Side-chain replacements in a minibinder against a PD-(D/E)XK endonuclease-like domain

The target was a PD-(D/E)XK endonuclease-like domain-containing protein.

Target sequence: MNLPKKDKHGVSILSYSQIATFKKSKADFYDRYILQKPFEGNEYTYFGLKVGEALEKNDFSLFSDPEKTILKQVTRLHEFERSVFLEYKDHGFYLVGYIDTISEDFTRIIDYKTGGLGKEKQYSDTEYNQLHIYALAIKQDLGLDVKDASVEFIRRGGNAYRGQKLFVKDEKPIVIPQDLSEERLKHVYWDILSTAKEIEKFYKENKY

Starting binder sequence: MSSSMSELRRAAARSMEDFFQSIMSYMGIEESRAFLRAIRRRGRRAFFAELAAEAAGAPDDDPEGFIARVRELIREALR

Folding the sequences together gives this model.
């Protein structure tokens, strides 16, 4: 593997965000990682960060009382923003990611998502693999098997394109379990490798 | 490896992730593991802000001096 970012021994460095962006939109990947445009948030991005920070800090002071009622129902585990490291030793790269929240014994992991109507359905899709990557990284680093992984989805209301403030909708958070079967984890491991090779090819085709 | 701070500063302007990856480019895998542990201990956003400030104040031609400072901060975080 030969990517632009390498450690001092020539091992290529990837983030989960690069993998996810490439799979979602090659055009977005091009803008962010080839053209290297600065991160440009919008109201929806900042809302997600606001919710995530509130959950991490257990501090809902920036939210209304109805919003607090919903956010207090979201599961908070022992540790937040734990970095993970998944090495593809025979392929010359490693992957870095950050877990939203993890239990003290490392057996339970949760990823927080916010979104509008119907957006929760994408986290039941077999294309979603963020928590699976984290489970693989925990197994590789610690020898521990994650037993329970779920997305906790928080419904967002409002429309910033119409000047309306975004808010946590008065709707119970949705818990979306993830399949951590050996078959699913093996598939995710190789799918990430395949994607990394496509990214390498994409860089070669788009020399800057 | 760049012999100047310009790429590290540009990476910081682009994103936290890009900046951290740029720092990791001066490290081997075990040191990068330690760096990731330090990020966890200090808090991702807080450590980014601290390291970005260090990068902004570092001499333009001394990225190795900046990385030496980062190593000091990693040791402090893991103490």
């Amino acid at each position: 593997m030969n990517l632009p970012k390498k450690d001092k021994h020539g091992v290529s460095i990837l983030s989960y965000s690069q993998i996810a962006t490439f799979k979602k939109s090659k055009a977005d990947f091009y803008d962010r990682y080839i053209l290297q445009k600065p991160f440009e948030g919008n109201e929806y991005t900042y809302f997600g960060l606001k919710v995530g920070e509130a959950l991490e800090k257990n501090d809902f002071s920036l939210f209304s009382d109805p919003e607090k009622t919903i956010l207090k129902q979201v599961t908070r585990l022992h540790e937040f923003e734990r970095s993970v490291f998944l090495e593809y030793k025979d392929h010359g790269f490693y992957l870095v990611g950050y877990i939203d929240t993890i239990s003290e014994d490392f057996t339970r992991i949760i990823d927080y998502k916010t979104g509008g109507l119907g957006k929760e359905k994408q986290y039941s899709d077999t294309e979603y693999n963020q928590l699976h990557i984290y489970a693989l990284a925990i197994k590789q680093d610690l020898g521990l098997d994650v037993k329970d992984a779920s997305v906790e989805f928080i419904r967002r209301g409002g429309n910033a394109y119409r000047g309306q403030k975004l808010f946590v909708k008065d709707e119970k958070p949705i818990v979306i379990p993830q399949d951590l079967s050996e078959e699913r984890l093996k598939h995710v491991y190789w799918d990430i490798l395949s994607t990394a090779k496509e990214i390498e090819k994409f860089y070669k085709e788009n020399k800057y | 490896m760049s012999s100047s701070m310009s790429e590290l500063r540009r990476a910081a302007a682009r994103s936290m992730e890009d900046f951290f990856q740029s720092i990791m480019s001066y490290m081997g895998i075990e040191e990068s593991r330690a760096f990731l542990r330090a990020i966890r201990r200090r808090g991702r956003r807080a450590f980014f802000a601290e390291l970005a400030a260090e990068a902004a104040g570092a001499p333009d031609d001394d990225p190795e001096g900046f990385i030496a400072r980062v190593r000091e901060l990693i040791r402090e975080a893991l103490r």

Every structure and binding outcome described here was predicted by computation, and none was measured.

The first mutant, Ile29→Ser, changed a residue in the binder's third helix that lay against target Phe85, Glu87 and Tyr94. Predicted binding was far weaker than for the starting design, which remained the baseline. No reliable complex emerged, probably because small, polar serine could not cover the two aromatic rings.

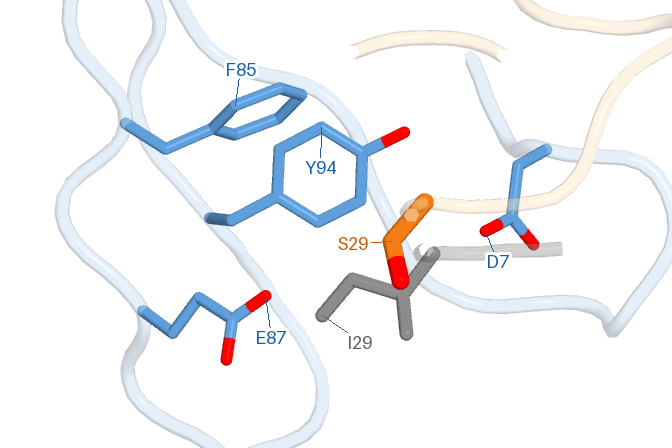
Ile29→Ser near target Phe85, Glu87 and Tyr94, with the old side chain gray, the new one orange and target residues blue. Each close-up shows one of several predicted models, with close polar atoms joined by dashes; only those that persist from model to model count as bonds in the text.

In Glu17→Phe + Met27→Glu + Leu36→Asp, the original residues touched, respectively, target Ser15, the Lys8 backbone, and strand residues Ser83, Phe85 and Val96. Predicted affinity fell sharply. The binder could not be placed with confidence; burying aspartate against a largely nonpolar patch was a plausible but unisolated cause.

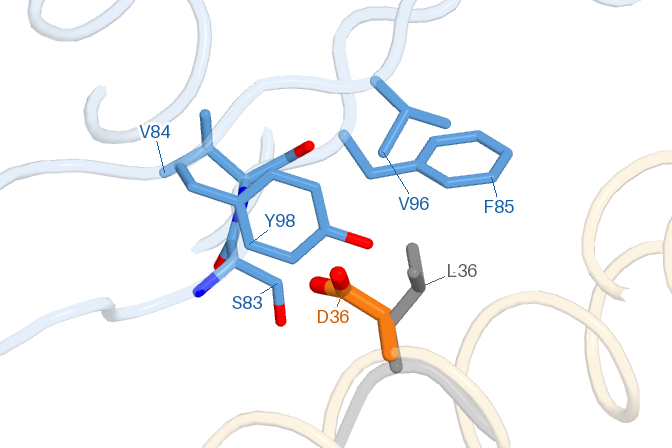
Leu36→Asp, laid onto the earlier pose, near target Ser83, Phe85 and Val96.

Arg14→Val + Met24→Ile + Ser25→Val altered residues that met target Gln36 and Pro38, Ile13 and Tyr94, and the Lys8 backbone, respectively. A large predicted loss followed, with no dependable binding mode. Three β-branched side chains may have destabilized the first two helices.

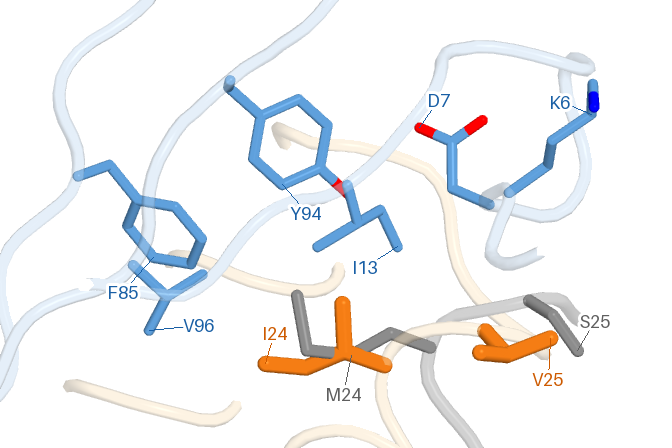
Met24→Ile and Ser25→Val near target Asp7, Ile13 and Tyr94.

Arg45→Lys changed a fourth-helix residue that formed salt bridges with target Glu53 and Glu56. Predicted binding was stronger, and this mutant became the baseline. Lysine kept a positive charge beside the acidic patch but paired only with Glu53, so the contacts did not explain the gain.

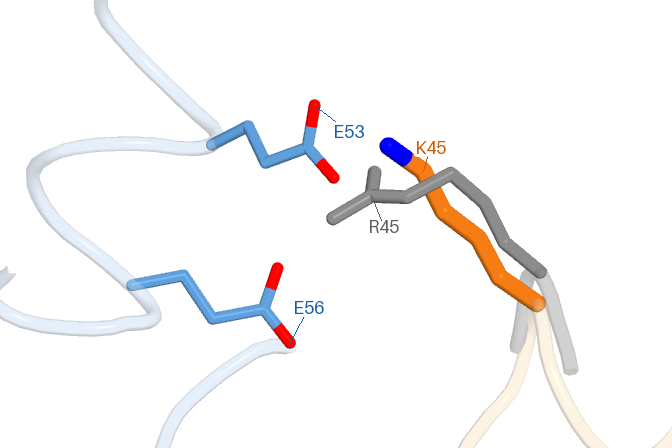
Arg45→Lys beside target Glu53 and Glu56.

Arg10→Ala + Met27→Leu + Ile29→Ser involved a residue with no steady partner, the loop residue bonded to target Lys8, and the isoleucine on target Phe85 and Tyr94. The combination was predicted to diminish binding greatly. No trustworthy complex formed, a result that Ser29 alone had already produced.

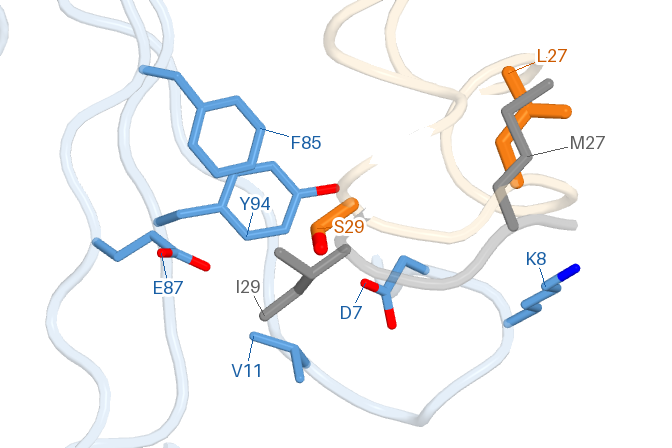
Met27→Leu and Ile29→Ser near target Lys8, Phe85 and Tyr94.

Next came Glu7→Gln + Ser32→Ala + Arg44→Glu. Binder Glu7 had no steady contact, Ser32 grazed target Tyr94, and Arg44 paired with target Glu81 while resting on Tyr98. Predicted affinity fell steeply, and the binder's placement became uncertain. Repulsion between the new glutamate and target Glu81 was a likely contributor.

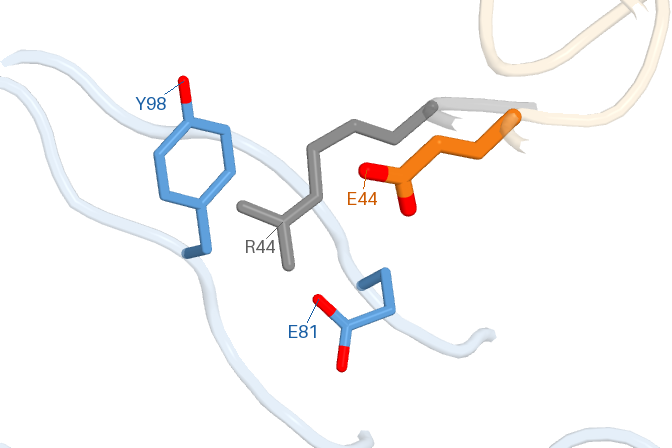
Arg44→Glu beside target Glu81 and Tyr98.

Gln21→His replaced a second-helix residue that touched target Ile13 and hydrogen-bonded to Gln18. Predicted binding was weaker. Histidine lay against target Ser15 instead, while binder Glu17 lost target Arg32 and Tyr33, and binder Leu36 lost target Val96. The rigid ring may have shifted how this baseline sat on the target.

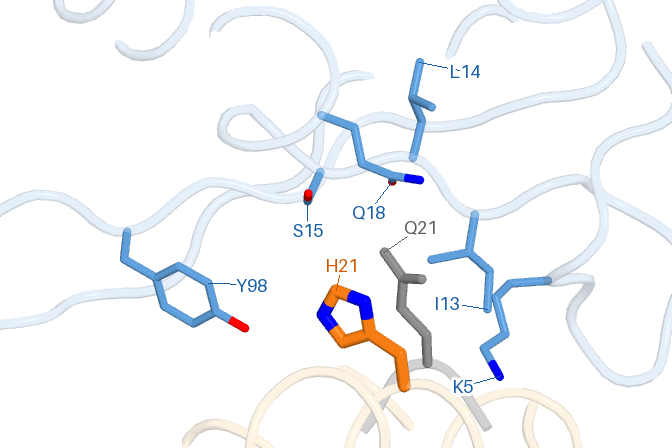
Gln21→His near target Ile13, Ser15 and Gln18.

Asp18→Arg + Met27→Asp + Ile29→Met changed the partners of target Lys5, Lys8 and the Phe85–Tyr94 patch, respectively. The predicted loss was large, and no credible complex remained. Arginine may have turned the Lys5 salt bridge into a repulsion, although the other replacements could also have contributed.

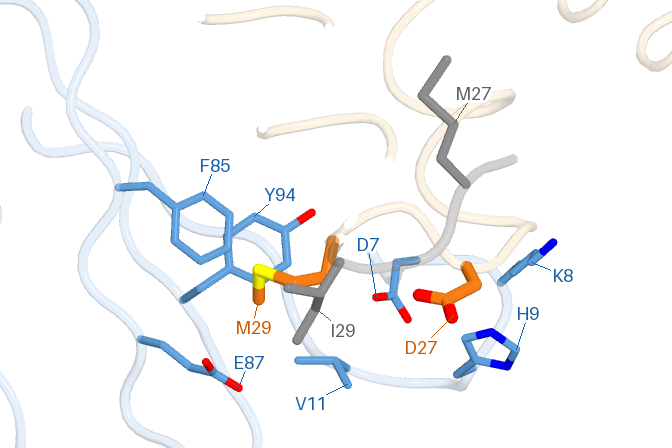
Met27→Asp and Ile29→Met, laid onto the earlier pose, near target Lys8, Phe85 and Tyr94.

Met27→Asp + Ile39→Val + Arg44→Leu altered the loop bonded to target Lys8, a residue skimming target Tyr98, and the arginine on target Glu81 and Tyr98. Predicted binding was much weaker. Asp27 kept the backbone bond, Val39 had no steady contact, and Leu44 touched target Glu81 without balancing its charge. As with Glu44, removing the arginine probably mattered.

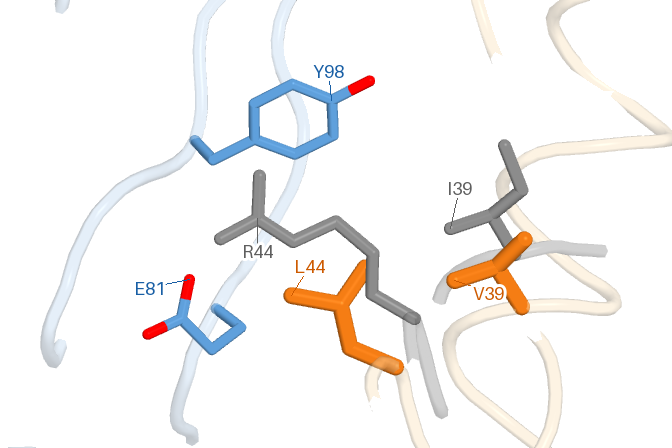
Ile39→Val and Arg44→Leu near target Glu81 and Tyr98.

Arg37→Tyr changed a third-helix residue that only brushed target Ser83. Predicted affinity fell. Tyrosine was equally peripheral, but binder Ser22 lost its hydrogen bond to target Lys5 and binder Leu36 left target Val96, suggesting an indirect effect.

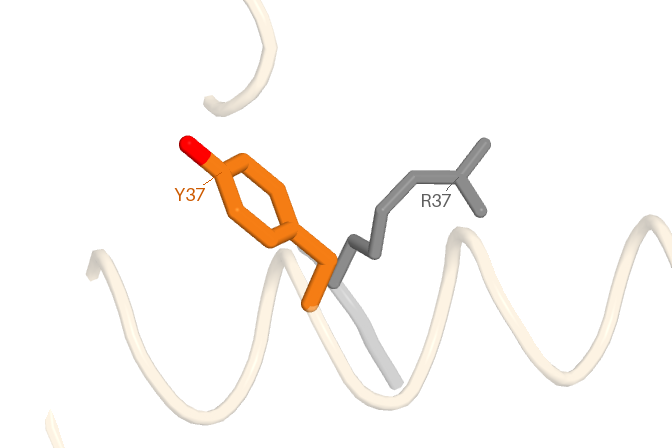
Arg37→Tyr, with no target residue close enough to draw.

Ser3→Pro lay in the binder's N-terminal loop, which position had no steady target contact. The replacement was predicted to diminish binding. Proline also lacked a partner; elsewhere, binder Ser22 released target Lys5 and binder Ser25 bonded to the target Lys6 backbone. These distant shifts offered no clear explanation.

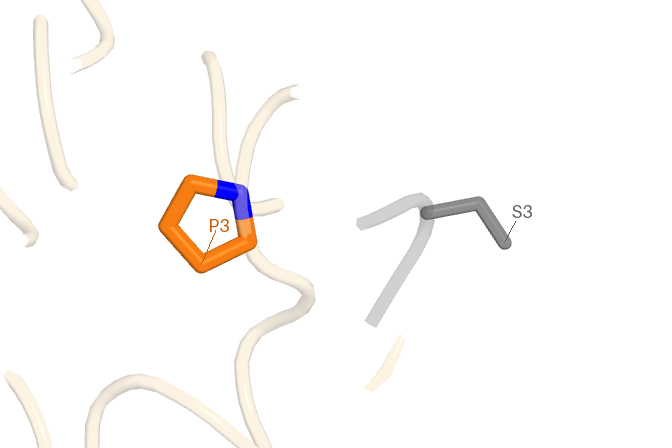
Ser3→Pro, with the old binder laid onto the new pose and no target residue nearby.

Arg33→Ile replaced a third-helix residue that rested on target Phe85 and formed a salt bridge with Asp141. The result was a large predicted loss. Isoleucine retained only the Phe85 contact. A nonpolar, β-branched side chain may have suited neither the helix nor this acidic rim of the aromatic patch.

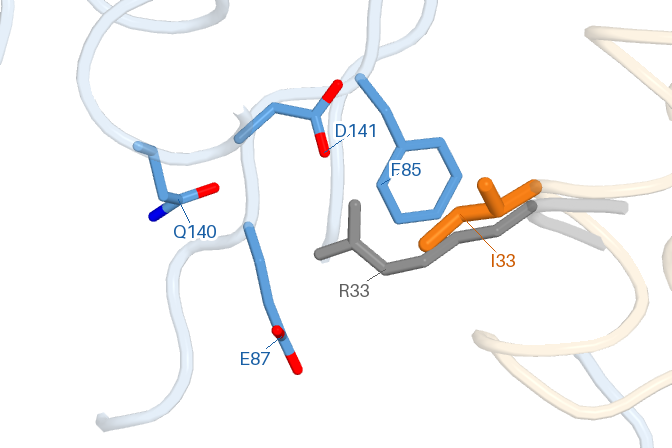
Arg33→Ile near target Phe85, Glu87 and Asp141.

In Tyr26→His + Met27→Leu + Arg40→Asn, the tyrosine had grazed target Lys8, the methionine had bonded to its backbone, and the arginine had pressed against like-charged target Arg82. Predicted affinity rose greatly, and all three replacements entered the baseline. His26 and Leu27 preserved the earlier contacts, while Asn40 lay against target Arg82 and Ser83 and hydrogen-bonded to the Ser83 backbone. Binder Glu17, Ile29 and Glu31 gained polar links to target Ser17, Asp7 and Lys8, respectively, although links to target Gln18, Arg32 and Tyr33 disappeared. Exchanging repulsion for a hydrogen bond was a plausible reason, but Asn40 was not tested alone.

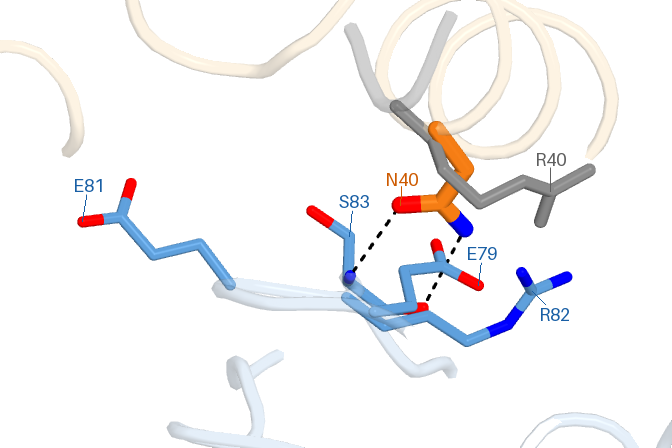
Arg40→Asn beside target Arg82 and Ser83.

Glu31→Asn + Asn40→Thr + Arg71→Ile changed the salt-bridge partner of target Lys8, the hydrogen-bond partner of target Ser83, and a positive charge near that same lysine. Predicted binding was far weaker, without a well-defined complex. Losing the two polar links may have outweighed any relief of repulsion.

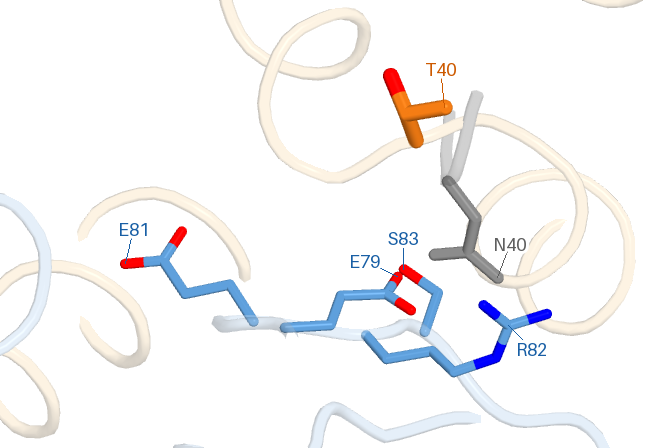
Asn40→Thr, laid onto the earlier pose, beside target Arg82 and Ser83.

Gln21→His + Ile29→Val + Ile39→Tyr involved residues touching target Ile13, the aromatic patch and, lightly, Ser83. Predicted affinity was essentially unchanged, and the baseline was kept. His21 hydrogen-bonded to target Tyr98, Val29 covered target Val11, Phe85 and Tyr94, and Tyr39 lay on target Arg82, Ser83 and Tyr98 while bonding to the Glu81 backbone. Binder Lys45 lost its salt bridges to target Glu56 and Glu81, perhaps offsetting the new contacts.

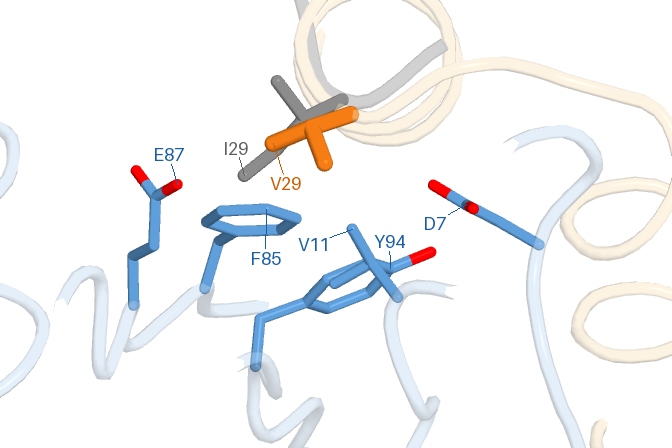
Ile29→Val near target Val11, Phe85 and Tyr94.

Pro63→Val changed a fifth-helix residue without a steady target partner. Predicted binding stayed about the same, and the replacement was not retained. Valine likewise made no lasting contact, consistent with a position outside the interface.

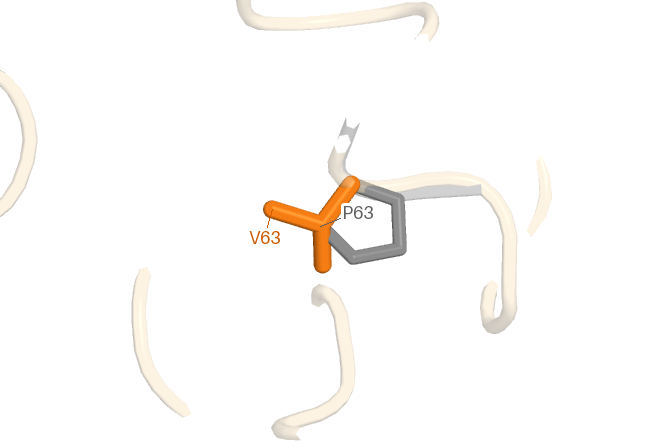
Pro63→Val, with no target residue close enough to draw.

In Arg14→Leu + Gln21→Asn + Arg33→Gln, the first two original residues touched target Gln36 and Ile13, and the third lay on target Phe85 while pairing with Glu87 and Asp141. There was no clear predicted gain or loss, so the baseline stood. Leu14 added target Pro38, Asn21 kept target Ile13, and Gln33 kept target Phe85 without the salt bridges. Polar glutamine may have suited this rim better than isoleucine, unless the accompanying replacements compensated.

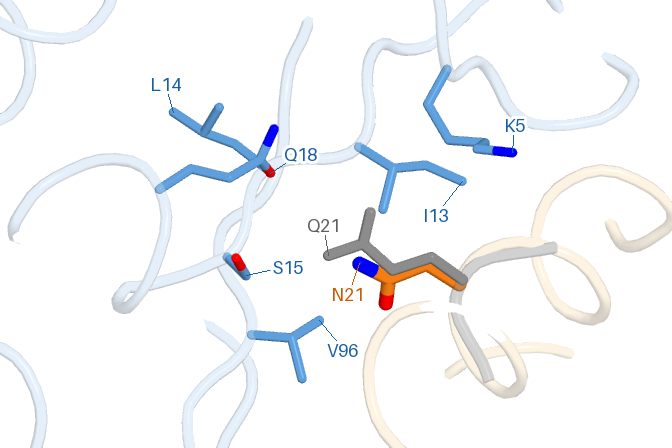
Gln21→Asn near target Ile13, Ser15 and Gln18.

The best design overall carried Tyr26→His + Met27→Leu + Arg40→Asn + Arg45→Lys, and its predicted binding was far stronger than that of the start.

Final binder sequence: MSSSMSELRRAAARSMEDFFQSIMSHLGIEESRAFLRAINRRGRKAFFAELAAEAAGAPDDDPEGFIARVRELIREALR

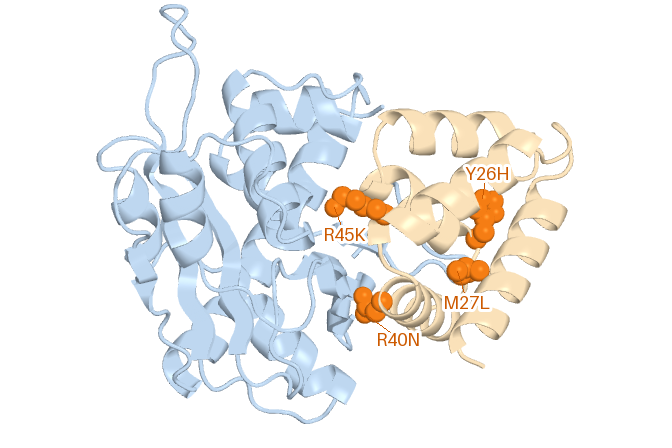
The final complex, with the target pale blue, the binder pale orange and side chains differing from the start as orange spheres.

Taken together, the predictions favored nonpolar side chains at binder positions 24, 29 and 36, covering target Ile13, Phe85 and Tyr94. Isoleucine suited position 29, and valine was tolerated in one combination. Binder residues 25 and 27 held target Lys8 through their backbones, with Glu31 supplying an opposite charge. Around this core, the predictions favored glutamine at 21, a long polar side chain at 33, a neutral hydrogen-bonding asparagine at 40, and positive charges at 44 and 45 facing target Glu81 and Glu56. They disfavored serine at 29 and isoleucine at 33. On the less direct evidence of combined replacements, they also argued against acidic residues at 36 or 44 and positive charges beside target Lys5 or Arg82.